A nanobody against a thioesterase domain-containing protein

How can a binder cover a surface where oily side chains lie among charged ones, when burying the first is favorable and stripping water from the second is costly? That was the problem posed by the strands and adjoining loops of a thioesterase domain-containing protein from a Nitrospirota bacterium.

The target sequence was: MKFASASGRWLIEDYNGGPEGLMRSLTQKVVDELPQDALGHVKGFAEFDGGEVYVSSTLIPVEINLSTKGKFKGGAITANMVLVFAELTADIMEQALELGKQKVETGFNCRFIKERKR

The starting nanobody was: DVQLVESGGGLVQAGGSLGLSCAASGTIGDVIITGWYRQAPGKQREMVATSFMGRNTKYADSAKGRFTISRDNAKNTVYLQMNSLKPEDTAVYYCNYLTISERAELSEYWGQGTQVTVSS

In silico complex, binder last:
């Protein structure tokens, strides 16, 4: 059984909801783009002024677990998401990340700006 | 920082058994994949056994039926039980952890290695 990984990191601007809803939606949209019954793990993290959101999910079954620390009062959100899956290629997972991101952008009229690796 | 400490290697006669352990110390995230690799002199490092979250395992053909990977989640320790050892199993054995932090950051850790020598 071979494992591969993919990740994305973004600054999110113009999102008119809260970071918890953002990360739940992003996670759901990414999971929706992965093959049914894929064996793996999705983990996400968002940071905002005053707090953090943690998210994880599997696909067998799809189960999104999320927790929030702190209180969001507006401003920019940074998000990070990592996928590790058996028997999937990095290209498939990168496509899922990109497509999921685009659906959140469209659905919430927000903008994901890819962050440069430091 | 996370450190991996292997133990359990040594000298054993062909047909014998050894149990390897690899304990992770420090602040570690979710352990997604654990594995054992080995490198014999003059050869490239090769996979021996891998496990996805303590469930789905894969073994090299040379290890199937003789070696068993397992994990104690409470101790953050992974094990390799090696039975029916052969001189061809002589190598430095390395443990490997693939982790994801709470901040969704992927990290890979390697142990320093433990020598296993199987005499005929």
């Amino acid at each position: 059984m071979k494992f591969a990984s993919a990740s994305g990191r973004w600054l999110i601007e113009d999102y008119n909801g809260g970071p918890e809803g953002l990360m739940r939606s992003l996670t759901q949209k990414v999971v929706d783009e992965l093959p049914q019954d894929a064996l793996g793990h999705v983990k996400g993290f968002a940071e905002f002024d005053g707090g953090e959101v943690y998210v994880s999910s599997t696909l067998i079954p799809v189960e999104i677990n999320l927790s929030t620390k702190g209180k969001f009062k507006g401003g920019a959100i940074t998000a990070n998401m990592v996928l590790v899956f058996a028997e999937l290629t990095a290209d498939i997972m990168e496509q899922a990340l990109e497509l999921g991101k685009q659906k959140v952008e469209t659905g919430f009229n927000c903008r994901f700006i890819k962050e440069r690796k430091r | 920082d996370v450190q991996l400490v292997e133990s359990g290697g040594g000298l054993v006669q062909a047909g014998g058994s050894l149990g390897l352990s690899c304990a992770a110390s420090g602040t570690i995230g979710d352990v997604i994949i654990t594995g054992w690799y080995r490198q014999a002199p003059g050869k490239q490092r090769e996979m021996v056994a891998t496990s996805f979250m303590g469930r789905n395992t894969k073994y090299a053909d040379s290890a199937k039926g003789r070696f068993t990977i397992s994990r104690d989640n409470a101790k953050n320790t992974v094990y390799l039980q090696m039975n029916s050892l052969k001189p061809e199993d002589t190598a430095v054995y390395y443990c490997n952890y693939l982790t994801i932090s709470e901040r969704a950051e992927l990290s890979e850790y390697w142990g320093q290695g433990t020598q296993v020598t199987v005499s005929s």

Residues are numbered sequentially along each chain, not by an antibody scheme. All structures and effects were computed predictions, judged at the interface, rather than measurements. Each candidate was compared with the reference, the best design up to that point.

The first candidate put arginine in place of Phe52, in the binder's CDR2, and was predicted to be very harmful. The phenyl ring had rested against the target's Phe3, Leu39 and Gly40; with arginine, the nanobody could not be placed reliably. A charge probably suited that nonpolar patch poorly.

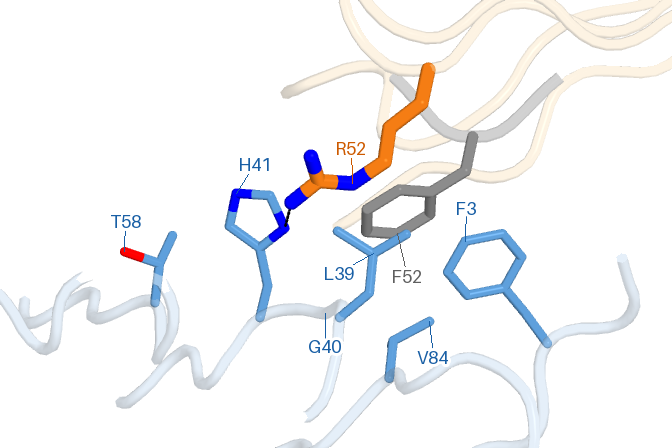
Arginine (orange) in place of Phe52 (gray), with target residues including Phe3, Leu39 and Gly40 in blue. Here and below, any dashes link polar atoms that lie close in one sampled model; the discussion ignores those that don't recur across predictions.

Further along CDR2, glycine in place of Asn56 was predicted to be neutral. Asparagine had lain against the target's Met1 and Leu39, which glycine only grazed, so those contacts apparently counted for little.

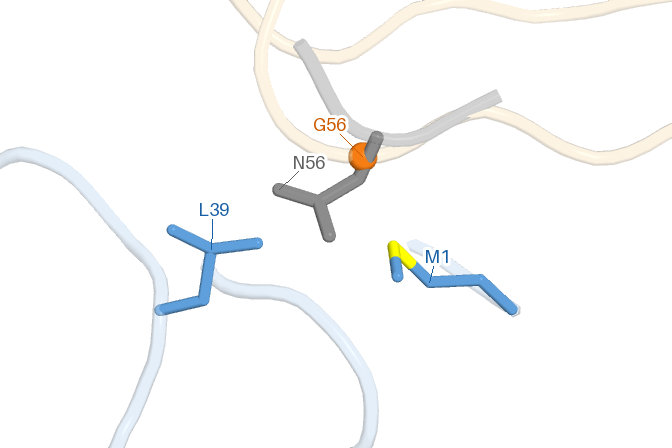
Glycine in place of Asn56, with target Met1 and Leu39.

Leucine in place of Asn56 brought a predicted gain and entered the reference. Leucine itself merely brushed the target's Leu39, Ala86 and Glu87. Around it, binder Phe52 reached target Ala86, binder Met53 met target Gly40, and binder Tyr37 took over from Lys58 at target Met1. The benefit may have come from how the whole loop settled.

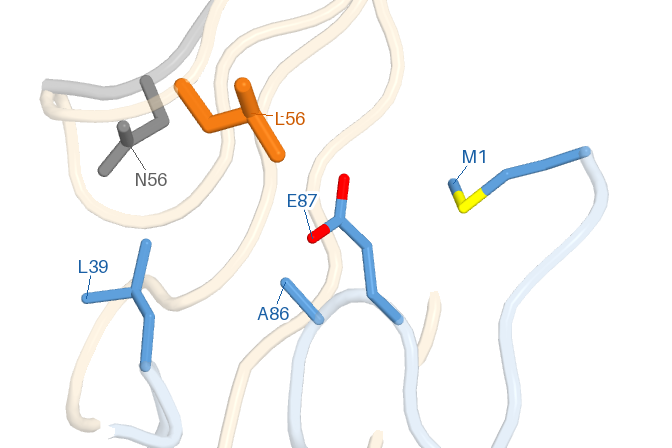
Leucine in place of Asn56, with target Met1, Leu39, Ala86 and Glu87.

Leucine in place of Met53, also in CDR2, made no predicted difference. It kept the contact with target Gly40 and added Leu39, while binder Leu106 left target Val84.

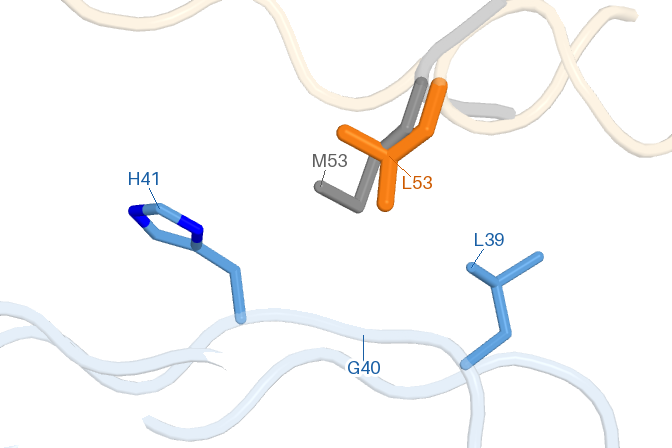
Leucine in place of Met53, with target Leu39, Gly40 and His41.

Serine in place of Phe52 gave a large predicted loss. In the reference, the ring touched the target's Leu39, Gly40, Val84, Phe85 and Ala86; serine yielded no trustworthy arrangement of the complex. Together with the arginine result, this suggested a need for nonpolar bulk.

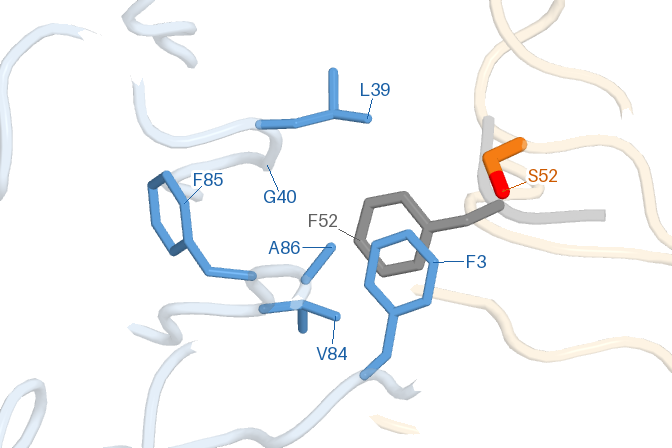
Serine in place of Phe52, with target Phe3, Leu39, Gly40, Val84, Phe85 and Ala86.

In CDR3, tyrosine in place of Glu102 was predicted to be deleterious. It retained glutamate's contact with target Tyr54 and added Phe45. Among other shifts, however, binder Ile32 lost target His41 and binder Phe52 lost target Val84, so accommodating the ring may have disturbed packing elsewhere.

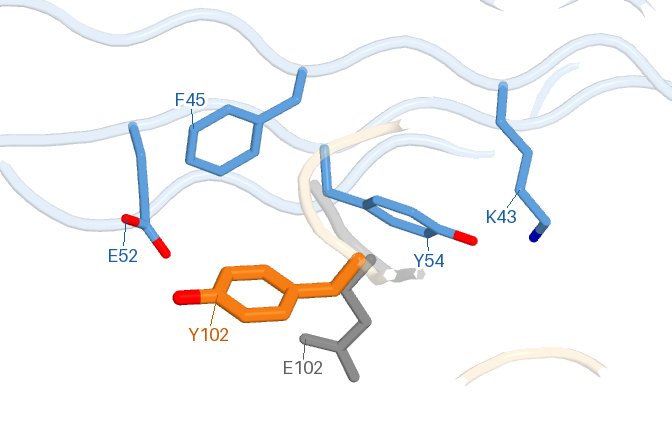
Tyrosine in place of Glu102, with target Lys43, Phe45, Glu52 and Tyr54.

The next candidate, with arginine in place of Leu56, was predicted to be neutral, and leucine stayed. Arginine turned glancing contacts into packing against target Leu39 and a salt bridge with target Glu87. Since a charged residue did about as well, hydrophobicity alone seemed unlikely to explain leucine's earlier gain.

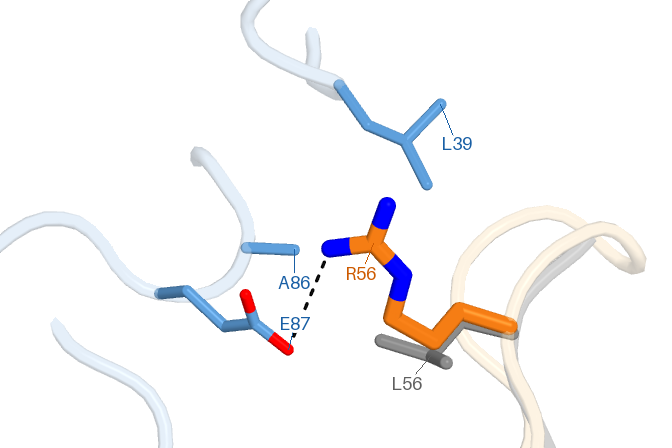
Arginine in place of Leu56, with target Leu39, Ala86 and Glu87.

Lysine in place of Leu98, in CDR3, was a predicted loss. Leucine had leaned on target Phe3, whereas lysine found no lasting partner, perhaps because its charged tip preferred water.

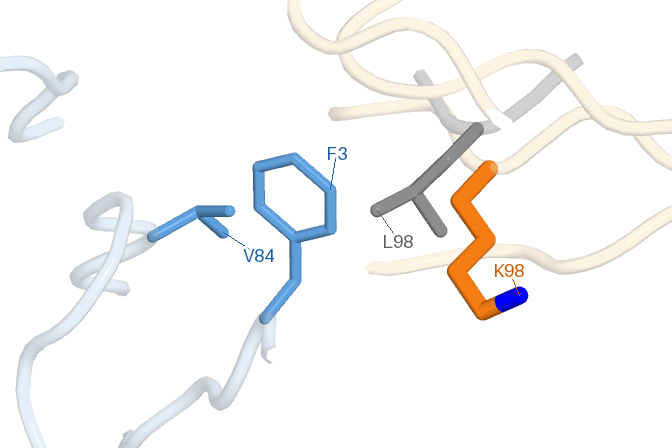
Lysine in place of Leu98, with target Phe3 and Val84.

In CDR1, valine in place of Ile32 was predicted to be harmless, though it was not kept. The shorter side chain gave up target His41 but held target Val84, which apparently sufficed.

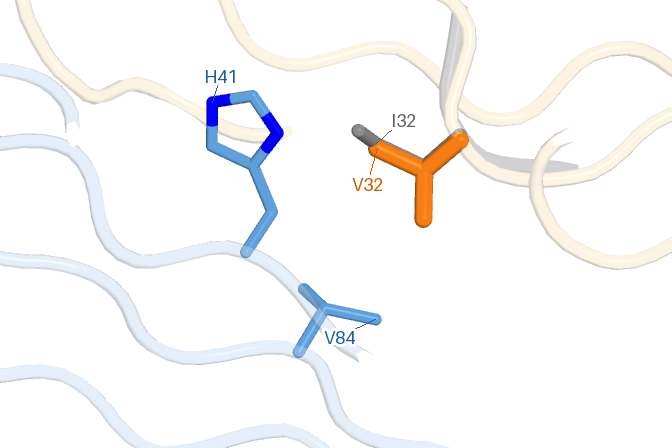
Valine in place of Ile32, with target His41 and Val84.

Arginine in place of Asp30 reversed a charge in CDR1 and was predicted to be neutral. The salt bridge to target Lys43 gave way to contact with target His41, while binder Lys58 paired with target Glu87. Either the original bridge was worth little, or the new contacts made up for it.

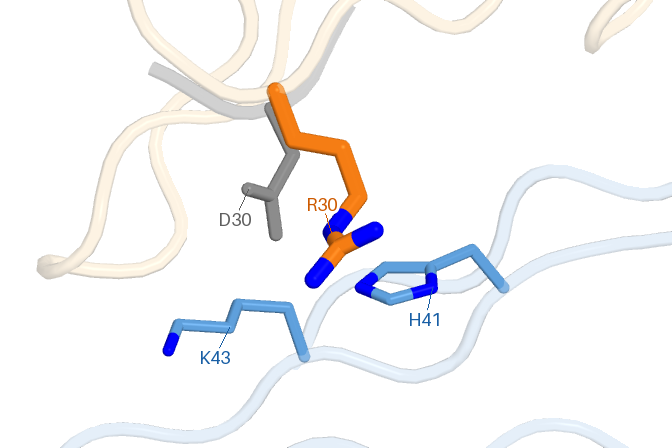
Arginine in place of Asp30, with target His41 and Lys43.

With leucine in place of Ile100, in CDR3, the prediction hardly moved. Isoleucine had touched the target's Lys43 and Val84, and leucine touched His41, Lys43 and Val82, seemingly an even trade between side chains of equal size.

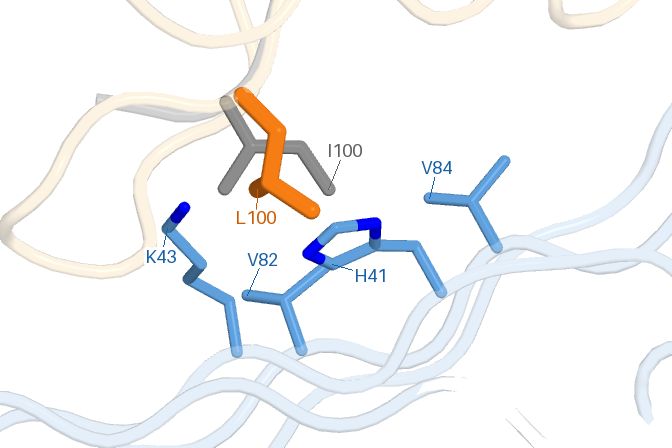
Leucine in place of Ile100, with target His41, Lys43, Val82 and Val84.

Tyrosine in place of Arg103 produced neither a predicted gain nor a loss. This CDR3 position surrendered its salt bridges to the target's Glu47 and Glu52, but kept its packing on Phe45 and its backbone hydrogen bond to Asn80, and added Tyr54. Aromatic contact may have compensated for the charge pairs.

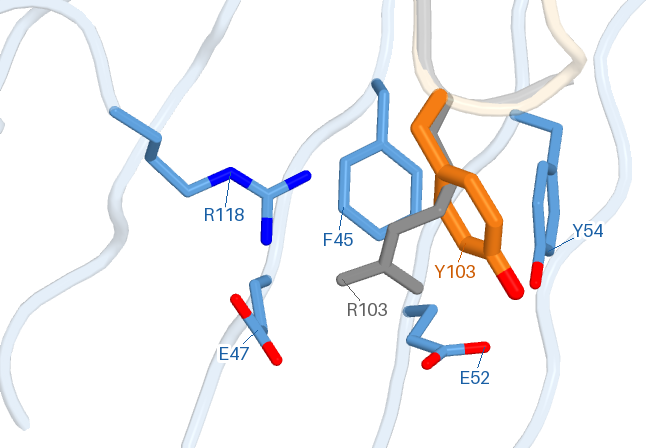
Tyrosine in place of Arg103, with target Phe45, Glu47, Glu52 and Tyr54.

At the base of CDR3, lysine in place of Asn96 was predicted to be neutral. Asparagine had contacted target Met1, and lysine just skimmed target Phe3, suggesting a peripheral position.

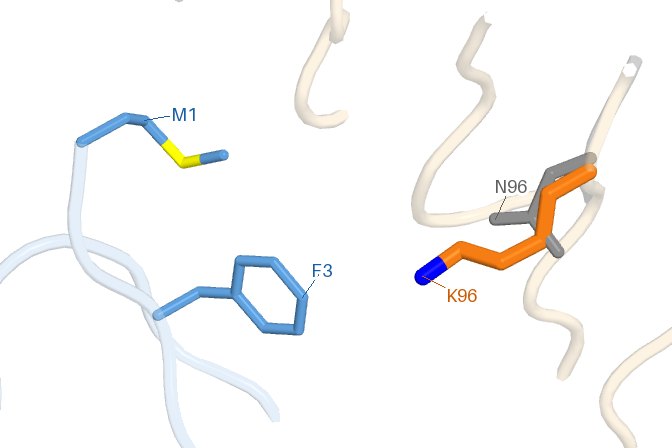
Lysine in place of Asn96, with target Met1 and Phe3.

Serine in place of Ala104, in CDR3, was predicted to be strongly deleterious. Alanine had nestled against the target's Lys43, Gly44 and Asn80, and serine retained only Lys43. This close approach to the strands probably left little room for a hydroxyl, or no partner for its hydrogen bonds.

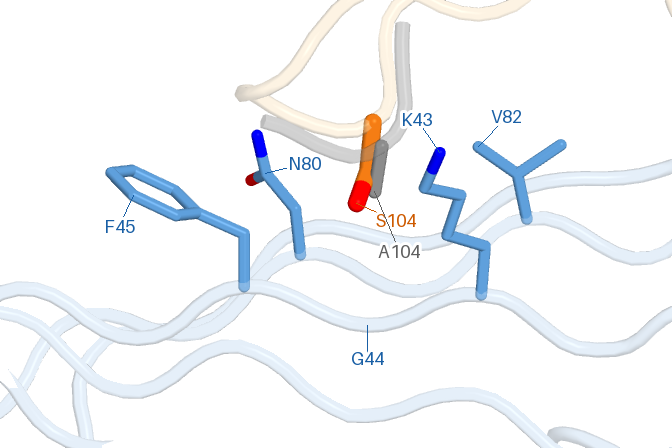
Serine in place of Ala104, with target Lys43, Gly44 and Asn80.

Back in CDR2, tryptophan in place of Lys58 was predicted to be beneficial, and this candidate became the reference. Lysine had made no consistent contact, but the indole lay against the target's Lys2 and Phe3. Binder Phe52 also regained target Phe3, although binder Leu98 lost it. The broad ring plausibly covered surface that lysine had left unused.

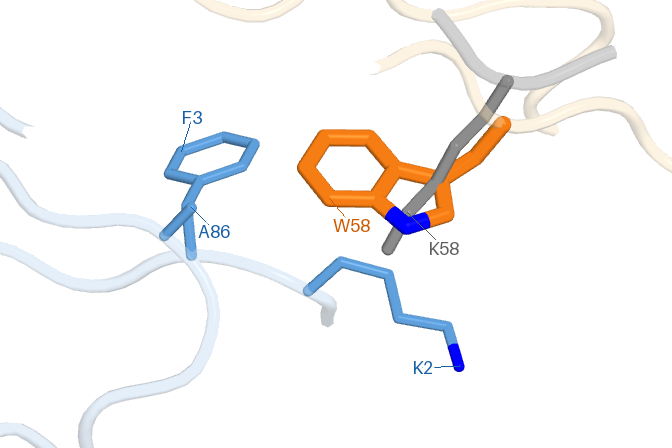
Tryptophan in place of Lys58, with target Lys2, Phe3 and Ala86.

Tyrosine in place of Ile100 was predicted to be harmful. It hydrogen-bonded to the target's His41 and stayed against Lys43, but abandoned Val82 and Val84, while the binder's Asp30 and Ile32 lost their hold on that histidine. Given that leucine had been tolerated, the larger, more polar ring was probably a poor fit.

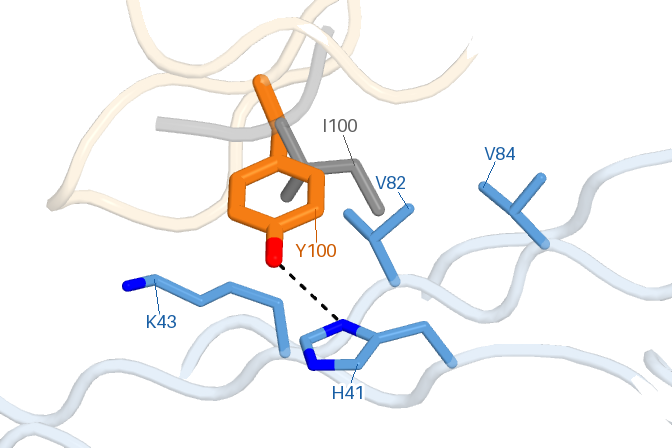
Tyrosine in place of Ile100, with target His41, Lys43, Val82 and Val84.

Valine in place of Ile33, in CDR1, was predicted to be helpful and was kept. Both side chains touched target Phe3, but with valine, binder Leu98 returned to that ring and binder Met53 reached target Leu39, while binder Asp30 lost a hydrogen bond to target His41. Trimming one carbon may have let the neighbors settle closer.

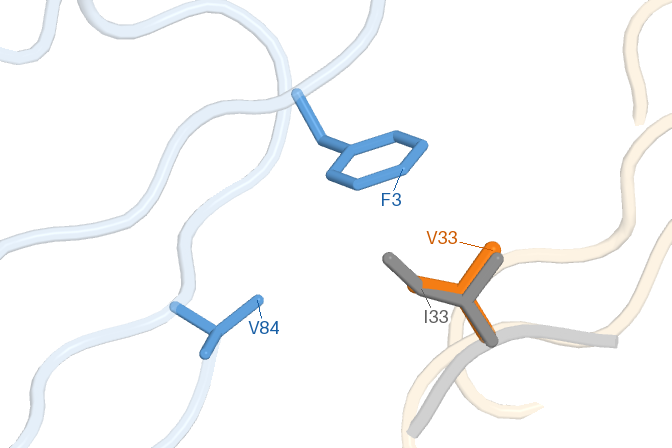
Valine in place of Ile33, with target Phe3 and Val84.

That candidate was the best overall. Carrying Val33, Leu56 and Trp58, it represented a large predicted gain over the start, with a confidently modelled interface.

Its sequence was: DVQLVESGGGLVQAGGSLGLSCAASGTIGDVIVTGWYRQAPGKQREMVATSFMGRLTWYADSAKGRFTISRDNAKNTVYLQMNSLKPEDTAVYYCNYLTISERAELSEYWGQGTQVTVSS

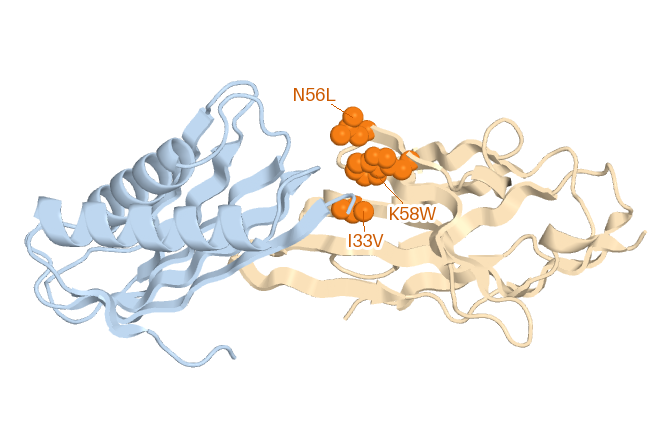
The final complex, with the target pale blue, the binder pale orange and the side chains that differ from the start as orange spheres.

What, then, did this target want? The predictions favored well-fitted nonpolar cover over its Phe3, Leu39, Gly40, Val82 and Val84. On the binder, that meant phenylalanine at 52, tryptophan at 58, a compact valine at 33, leucine at 98 and isoleucine or leucine at 100, with a small alanine at 104 against target Gly44. Binder position 56 did about equally well with leucine or arginine, and the salt bridges from 30 and 103 could each be traded for other contacts. The predictions argued against charged or small polar residues at 52, lysine at 98, tyrosine at 100 or 102, and even one added hydroxyl at 104.